The starting design is a nanobody that sits across helices, strands and loops of its target, an NTP transferase domain-containing protein from the Bacteroidota/Chlorobiota group.

Target: MKAQTGVVILAGGRSERMKYPKCYLQIRGQTFAEAIATAYADAGFPAVGLVIRREYTSGEWEQHFQTVMTRLAFAHILDTDAGRFYSVRSGLTTFADADFCFIHNVDNPVISTTTIQTLWQNRAMNGYTECRHKGRGGHPILLSRPVIHRIIEMKQTECNLRDVLRGFAKNTVNVDSADVLRNINTADDYRHLVDSYNP

Starting design: EVQLQASGGGLVQAGGSLRLSCAASRSFSRILAMGWYRQAPGKQRELVASIYNNGVMIYPDSVKGRFAISRDNAENTVYLQMNSLKPEDTAVYYCNTRTLWGTEFWGQGTQVTVSS

Co-folded model of the target and the binder:
């Protein structure tokens, strides 16, 4: 039996460089949020939550949000201008009793089940695990319960997640896939991604 | 164990309304979402409405604007208000609950028949 393990997809950013919510950009017929959730479910982790800004759940985005939610276990809707730490803490509150939780940035939409399973197999019991490809770090990270609890219990809302994680042991796994370093931040990044699947 | 008791089905003319209810046998803090699904003969079961413990509600396009899900936490009950009913809404309607970790509990179906 697998331990109770959640997945938090971070989509709380404003996407100012893209001028479009990244979670709704599409690759191979799925939105980024759906593609990520599907990869985790296929790897055996179907408890996937999304942290998303309220403005992207209504109006012109409502149909996109409804579609994405058919694939997700939960959405945590942000009403404030959130930093990364606040988004992570918000998403983790749903998984407060989890043994582990993956944190996955929506701007990194491609991940294989092999990479997910490698992180899982190398999970830290009292710390966290991250990927590397050719010496560079990436997403996702896999948090243990002590780390989840520390983040949830912090009263501060504006701090640096990296500083909090420094207090914990880090496992590092090396993966062959460069996809863990592929972040989609600009329209050119997106076009290149789409062209790689529609040559 | 959670037992789900669904009621409120029946025969109604097109354009009419029905209200389905589904009572859970006990309060269950691990329930993440409650919902309604339907299955017409020869078709797969499909989502009709879902409501999460944080108030997020999900409706497919086929029922959006006509159906409304709600819940009464004090009574451990979820409701489906069905307005402007059409013959294509004819189906057996099932309520379910889902935990965060994917465990589901299903109620007995209740027949809804919409005559032209």
């Amino acid at each position: 039996m697998k331990a109770q393990t959640g997945v938090v997809i971070l989509a709380g950013g404003r996407s100012e460089r893209m001028k479009y919510p990244k979670c709704y950009l599409q690759i191979r017929g799925q939105t980024f949020a759906e593609a990520i959730a599907t990869a985790y479910a296929d790897a055996g982790f179907p408890a996937v939550g999304l942290v998303i800004r309220r403005e992207y759940t209504s109006g012109e985005w409502e149909q996109h949000f409804q579609t994405v939610m058919t694939r997700l276990a939960f959405a945590h809707i942000l009403d404030t201008d959130a930093g990364r730490f606040y988004s992570v803490r918000s998403g983790l509150t749903t998984f407060a009793d989890a043994d582990f939780c993956f944190i996955h940035n929506v701007d990194n939409p491609v991940i294989s089940t092999t990479t997910i399973q490698t992180l899982w197999q190398n999970r830290a019991m009292n710390g966290y695990t991250e990927c590397r490809h050719k010496g560079r770090g990436g997403h996702p990270i896999l948090l243990s319960r002590p780390v989840i609890h520390r983040i949830i219990e912090m009263k501060q809302t504006e701090c640096n997640l990296r500083d909090v994680l420094r207090g914990f042991a880090k496992n590092t796994v090396n993966v062959d896939s460069a996809d863990v370093l592929r972040n989609i931040n600009t329209a050119d990044d997106y076009r290149h991604l789409v062209d790689s699947y529609n040559p | 164990e959670v037992q789900l008791q669904a009621s409120g089905g029946g025969l109604v003319q097109a354009g009419g309304s029905l209200r389905l209810s589904c009572a859970a046998s006990r309060s269950f803090s691990r329930i993440l979402a409650m919902g309604w699904y339907r299955q017409a003969p020869g078709k797969q079961r499909e989502l009709v409405a879902s409501i999460y413990n944080n108030g997020v509600m999900i409706y497919p396009d086929s029922v959006k604007g006509r159906f409304a899900i709600s819940r009464d936490n004090a009574e451990n009950t979820v409701y489906l208000q069905m307005n402007s009913l059409k013959p294509e809404d004819t189906a057996v309607y099932y309520c379910n609950t889902r935990t965060l970790w994917g465990t589901e509990f299903w109620g007995q179906g209740t027949q809804v028949t919409v005559s032209s």

Residues are numbered sequentially along each chain, not by an antibody scheme. Every structure and change in binding described here is computed, not measured.

In the binder's CDR1, L32 rests on target A73 and F74. In CDR2, Y52 and N54 hydrogen-bond to the target's backbone and pack on its F74, while V56 and I58 lie against the helix carrying target F65, Q66 and M69. Framework K64 forms a salt bridge with target E62. In CDR3, L100 and W101 meet around target F95. Each candidate makes swaps in the working design, the best binder so far.

## Positions 32 and 56

Q: Can the L32→T + V56→I candidate out-bind the starting design?

A: Yes, by a wide predicted margin. T32 trades leucine's packing for a hydrogen bond to the backbone of target A73. I56 keeps valine's contacts with target F65 and I77 and, one carbon larger, also reaches M69. Binder Y52 gains a hydrogen bond to that methionine's backbone. Either swap could be responsible, and both enter the working design.

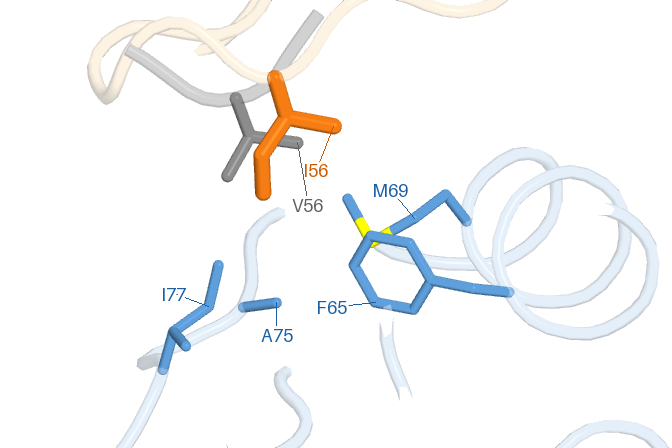
V56→I beside target F65, M69, A75 and I77, with the old side chain gray, the new one orange and the target's residues blue. In every panel, a dashed line is a polar contact in that particular model; some don't hold up in repeat predictions, and the text doesn't count them.

## Positions 56 and 57

Q: Would I56→V + M57→I bind less well than the working design?

A: Yes, less well, the prediction says. Valine holds on to target F65 but loses M69 and I77, suggesting that it underfills this hydrophobic patch. I57 only grazes target Q66, where M57 made a backbone hydrogen bond. Neither swap stays.

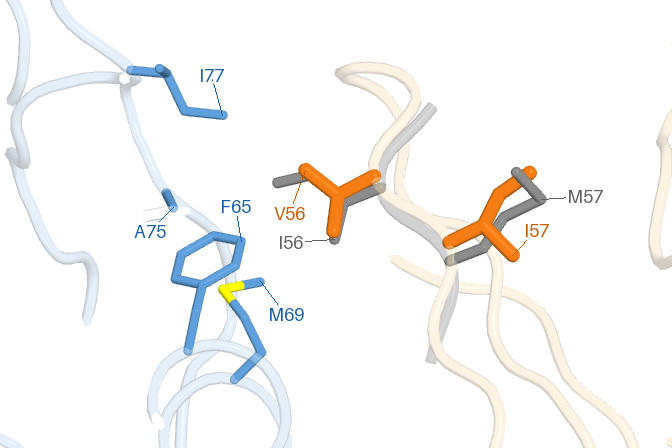
I56→V + M57→I with target F65, M69, A75 and I77.

## Positions 100 and 103

Q: If the working design acquires L100→F + T103→M, which way does predicted binding move?

A: Downward, most likely. Phenylalanine keeps leucine's contacts with target F74, T94 and F95 and adds A73, while position 103 has no steady contact either way. Binder M57 loses its bond to target Q66, but the contacts do not clearly explain the decline. We keep the working design.

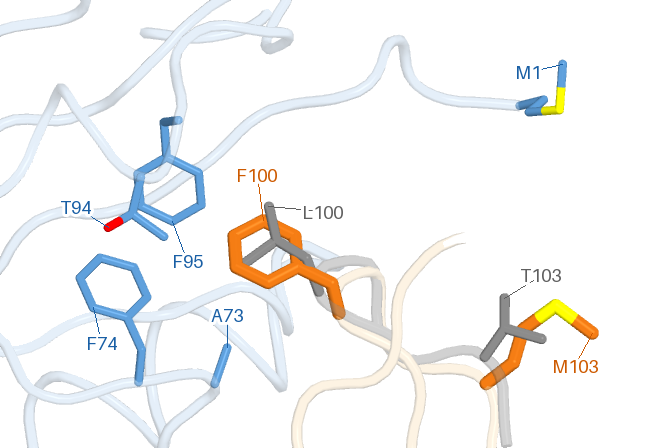
L100→F + T103→M with target A73, F74, T94 and F95.

## Positions 30 and 58

Q: May I ask whether R30→V + I58→N is bad news for binding?

A: Yes, it is predicted to be very bad news. Valine has no charge to sustain R30's salt bridge with target D97. Polar N58 still touches target Q66 but gives up M69, as does binder I56. A charge pair and hydrophobic packing vanish together, so we cannot divide the blame. Both swaps are dropped.

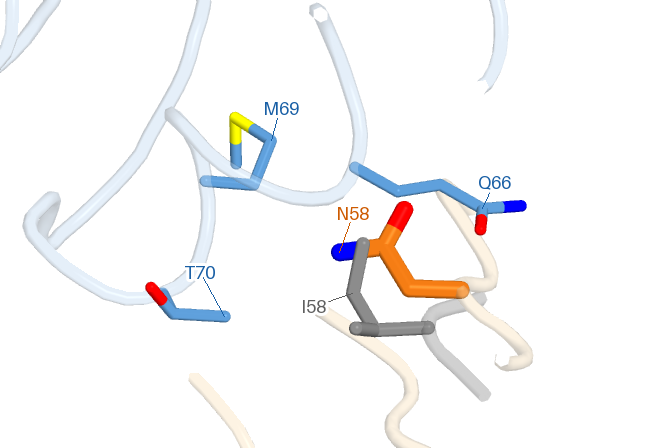
I58→N with target Q66, M69 and T70.

## Positions 52 and 101

Q: Is binding gained or reduced with Y52→I + W101→N?

A: Sharply reduced in the prediction, and the binder cannot be placed with confidence. Y52 had hydrogen-bonded to the backbone of target M69 and L72, and W101 had spread over target Q4, T5, A47, F95 and A98. Isoleucine has no hydroxyl and asparagine no broad ring, so two anchors plausibly go at once. The working design stands.

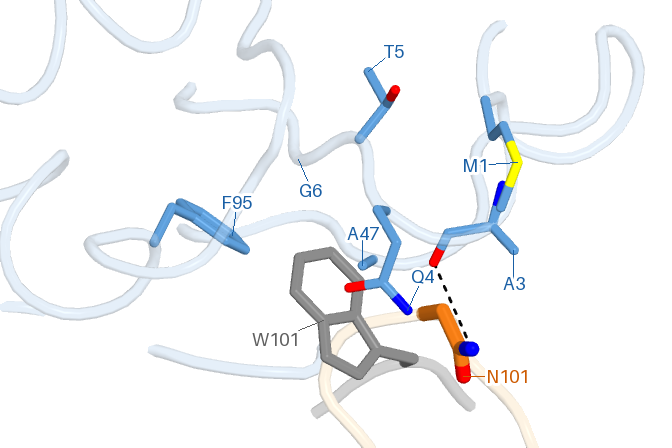
W101→N with target Q4, T5, G6, A47 and F95.

## Positions 28 and 53

Q: Can F28→I + N53→D out-bind the working design?

A: Yes, it is predicted to. Neither position, in CDR1 or CDR2, touches the target steadily before or after, so the contacts offer no explanation. Binder M57 even loses its backbone bond to target Q66, which suggests that this bond is dispensable. Both swaps carry forward.

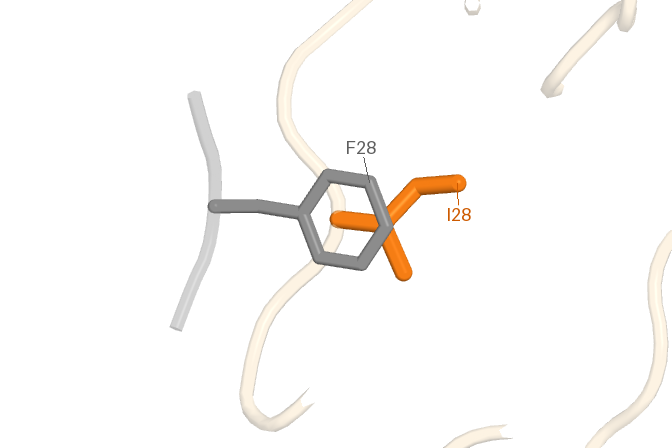
F28→I, with no target residue close enough to draw.

## Positions 31 and 33

Q: Would I31→V + A33→V bind less well than the working design?

A: No, it is expected to bind better. These residues flank binder T32, and neither makes steady target contact in its old or new form. Branched valines might help set the shape of CDR1, but that is conjecture. Both join the working design.

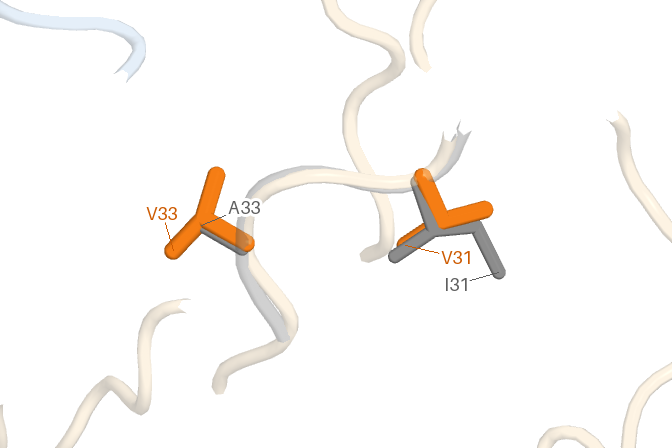
A33→V + I31→V, with no target residue near enough to show.

## Positions 54 and 58

Q: Suppose the working design takes on N54→V + I58→H: where does binding go?

A: Steeply downward, by the prediction. Valine cannot make N54's hydrogen bond to the backbone of target A75, and only brushes A75 and I77. H58 leaves target Q66 and M69 for T70. Binder Y52 and Y59 also lose their bonds to target L72 and Q66 respectively, as though CDR2 sits less snugly overall. The candidate is set aside.

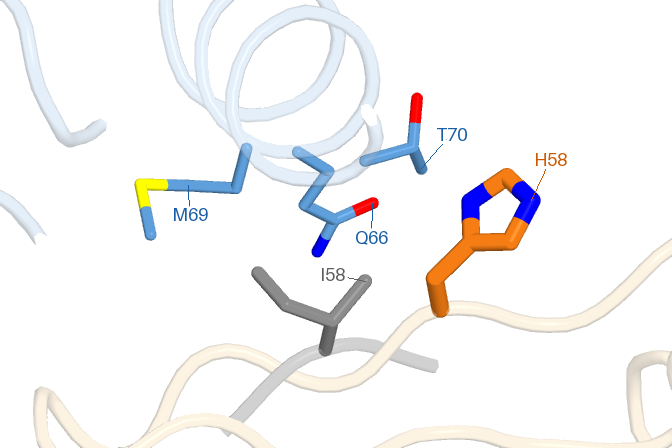
I58→H beside target Q66, M69 and T70.

## Positions 32 and 56 again

Q: Is T32→L + I56→A bad news for the binder?

A: Yes, predicted binding falls heavily, and no reliable placement emerges. Leucine lacks a hydroxyl for bonding to target A73, and alanine is probably too short to span target F65, M69 and I77. The starting design did dock with L32, so suspicion leans toward the alanine, though the pair does not isolate it. We keep T32 and I56.

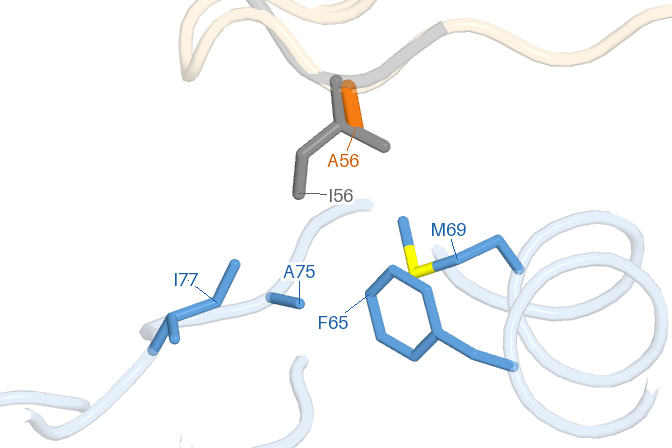
I56→A with target F65, M69, A75 and I77.

## Positions 58 and 59

Q: With I58→R + Y59→F, is binding gained or reduced?

A: Reduced, the prediction says. Arginine hydrogen-bonds to both the backbone and side chain of target Q66, and binder M57 regains its bond there. But isoleucine's packing on target M69 is gone, F59 loses tyrosine's backbone bond to Q66, and binder Y52 lets go of target L72. The new polar contacts apparently do not repay these losses, and neither swap is kept.

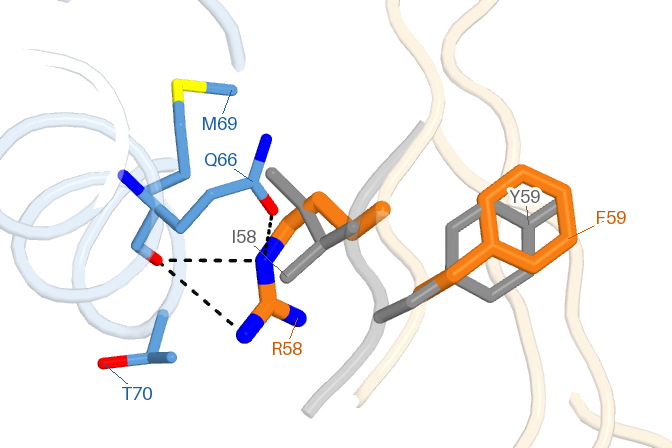
I58→R + Y59→F with target Q66, M69 and T70.

## Positions 52 and 56

Q: Can Y52→D + I56→G out-bind the working design?

A: No, it is predicted to fall far short. Neither new residue makes steady contact. Short, charged aspartate replaces a ring that packed on target M69 and A73, and glycine offers no side chain to target F65, M69 and I77. Binder Y59 also loses its bond to target Q66. The methionine probably lies poorly covered, and we discard the candidate.

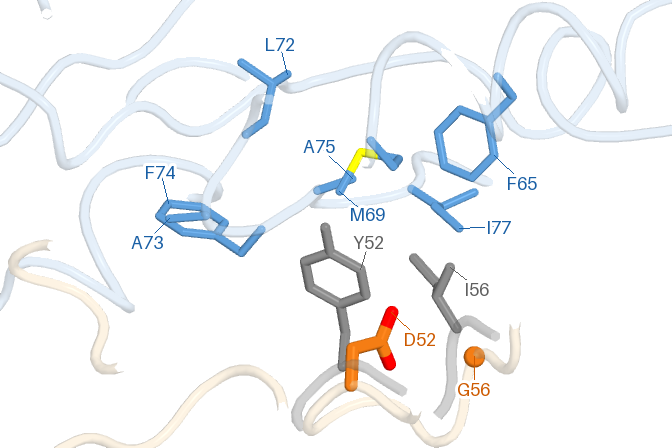
Y52→D + I56→G with target F65, M69, L72, A73 and I77.

## Positions 52 and 101 again

Q: Would Y52→W + W101→S bind less well than the working design?

A: Yes, far less well in the prediction, with no dependable docking arrangement. Tryptophan is aromatic, but may not fit where tyrosine bonded to the backbone of target M69 and L72. Serine is much too small to cover the surface around target A47 and F95. Either could suffice, and both are left behind.

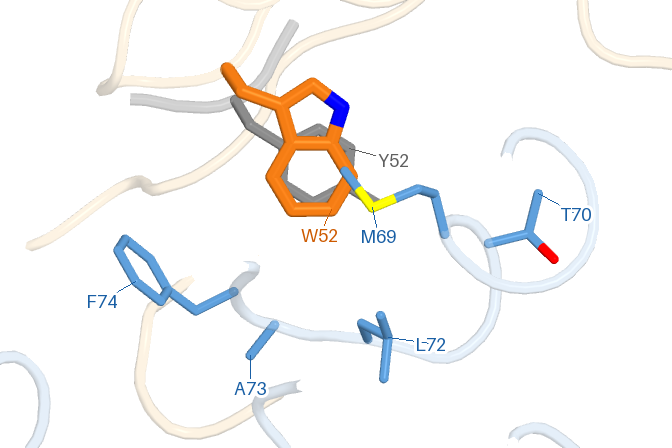
Y52→W with target M69, T70, L72, A73 and F74.

## Positions 59 and 101

Q: If we give the working design Y59→L + W101→L, which way does binding move?

A: Far downward, the prediction indicates. L59 preserves the backbone bond to target Q66, but L101 retains only target Q4, losing T5, A47, F95 and A98. New packing by binder Y52 on target F74 and binder I56 on target A75 does not compensate. The contacts point to position 101, where being hydrophobic seems insufficient without tryptophan's breadth. The working design is unchanged.

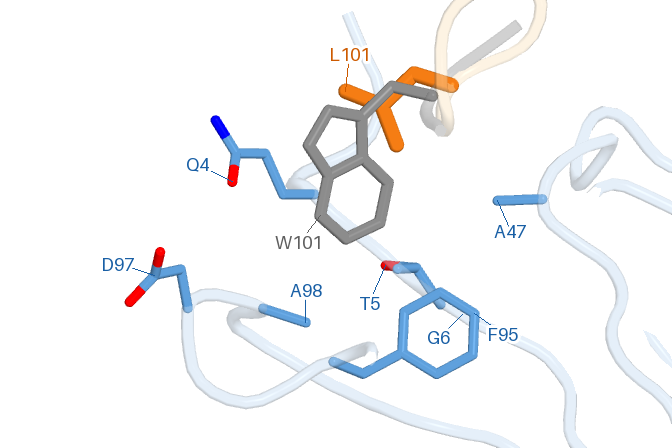
W101→L with target Q4, T5, A47, F95 and A98.

## Positions 52 and 100

Q: Would you call Y52→F + L100→N bad news for binding?

A: Yes, the predicted loss is large. Without the hydroxyl, F52 packs on target M69 but loses both backbone hydrogen bonds. N100 bonds to the backbone of target T94 yet abandons F74 and F95, aromatic rings that likely prefer a nonpolar neighbor. Binder R30 also loses its bond to target T94, and binder I56 slips off target M69. Neither swap survives.

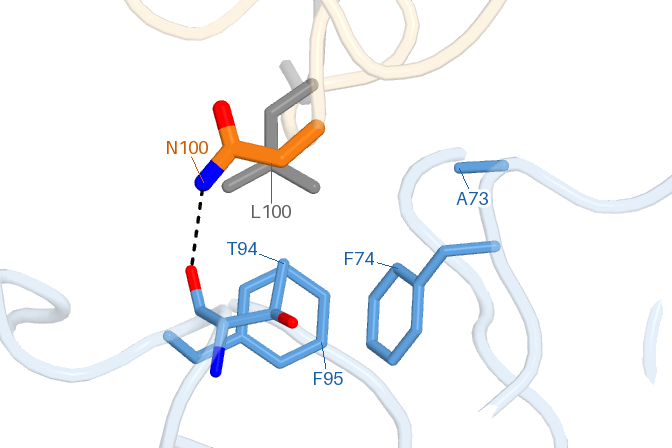
L100→N with target A73, F74, T94 and F95.

## Positions 58 and 100

Q: Is binding gained or reduced by I58→R + L100→Y?

A: Greatly reduced, as predicted. R58 bonds to the backbone of target Q66 and touches T70, but again gives up M69. Y100 picks up target A73 and loses F95. Binder Y52 loses both its hydrogen bonds, so the two larger side chains may be nudging the binder out of register. We keep the working design.

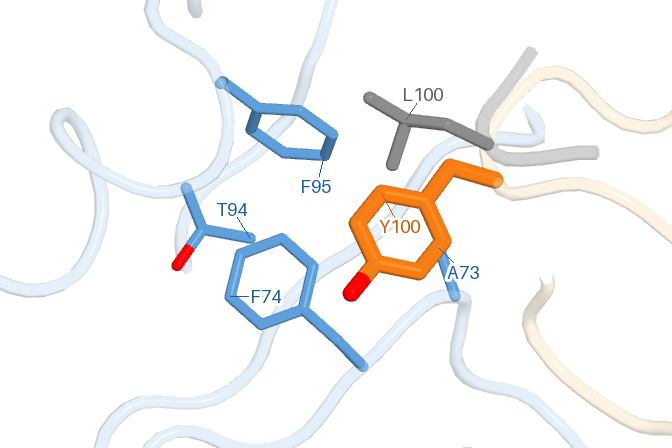
L100→Y beside target A73, F74, T94 and F95.

## What the target wants

The best design overall carries F28→I + I31→V + L32→T + A33→V + N53→D + V56→I. It is predicted to bind far better than the start, with a confidently modelled interface.

Final design: EVQLQASGGGLVQAGGSLRLSCAASRSISRVTVMGWYRQAPGKQRELVASIYDNGIMIYPDSVKGRFAISRDNAENTVYLQMNSLKPEDTAVYYCNTRTLWGTEFWGQGTQVTVSS

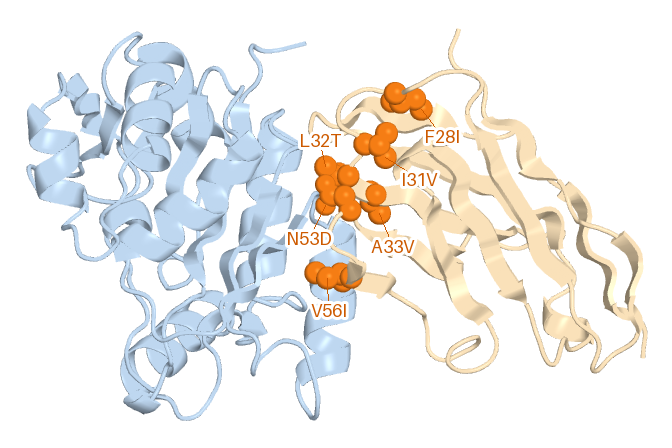
The final complex, target pale blue and binder pale orange, with side chains that differ from the start as orange spheres.

Because swaps came in pairs, each single-position preference is an inference. The predictions favor binder I56 and I58 packed around target M69, leucine at binder 100 against target F74 and F95, and a broad tryptophan at binder 101 over target Q4, T5, A47, F95 and A98.

They also favor polar groups that reach the target's backbone: binder T32 to A73, Y52 to M69 and L72, and N54 to A75. In the final model, binder R98 also bonds to target L72, and the backbone of binder Y59 to target Q66. Binder R30 and K64 pair with target D97 and E62, though K64 is never varied. Binder I28, V31, V33 and D53 accompany predicted gains without steady contact.

The predictions argue against shrinking binder position 56 or 101, replacing Y52, putting polar or charged residues at 58, or making 100 aromatic or polar. Above all, they favor keeping the hydrophobic cover on target M69 and F95 over trading it for extra hydrogen bonds.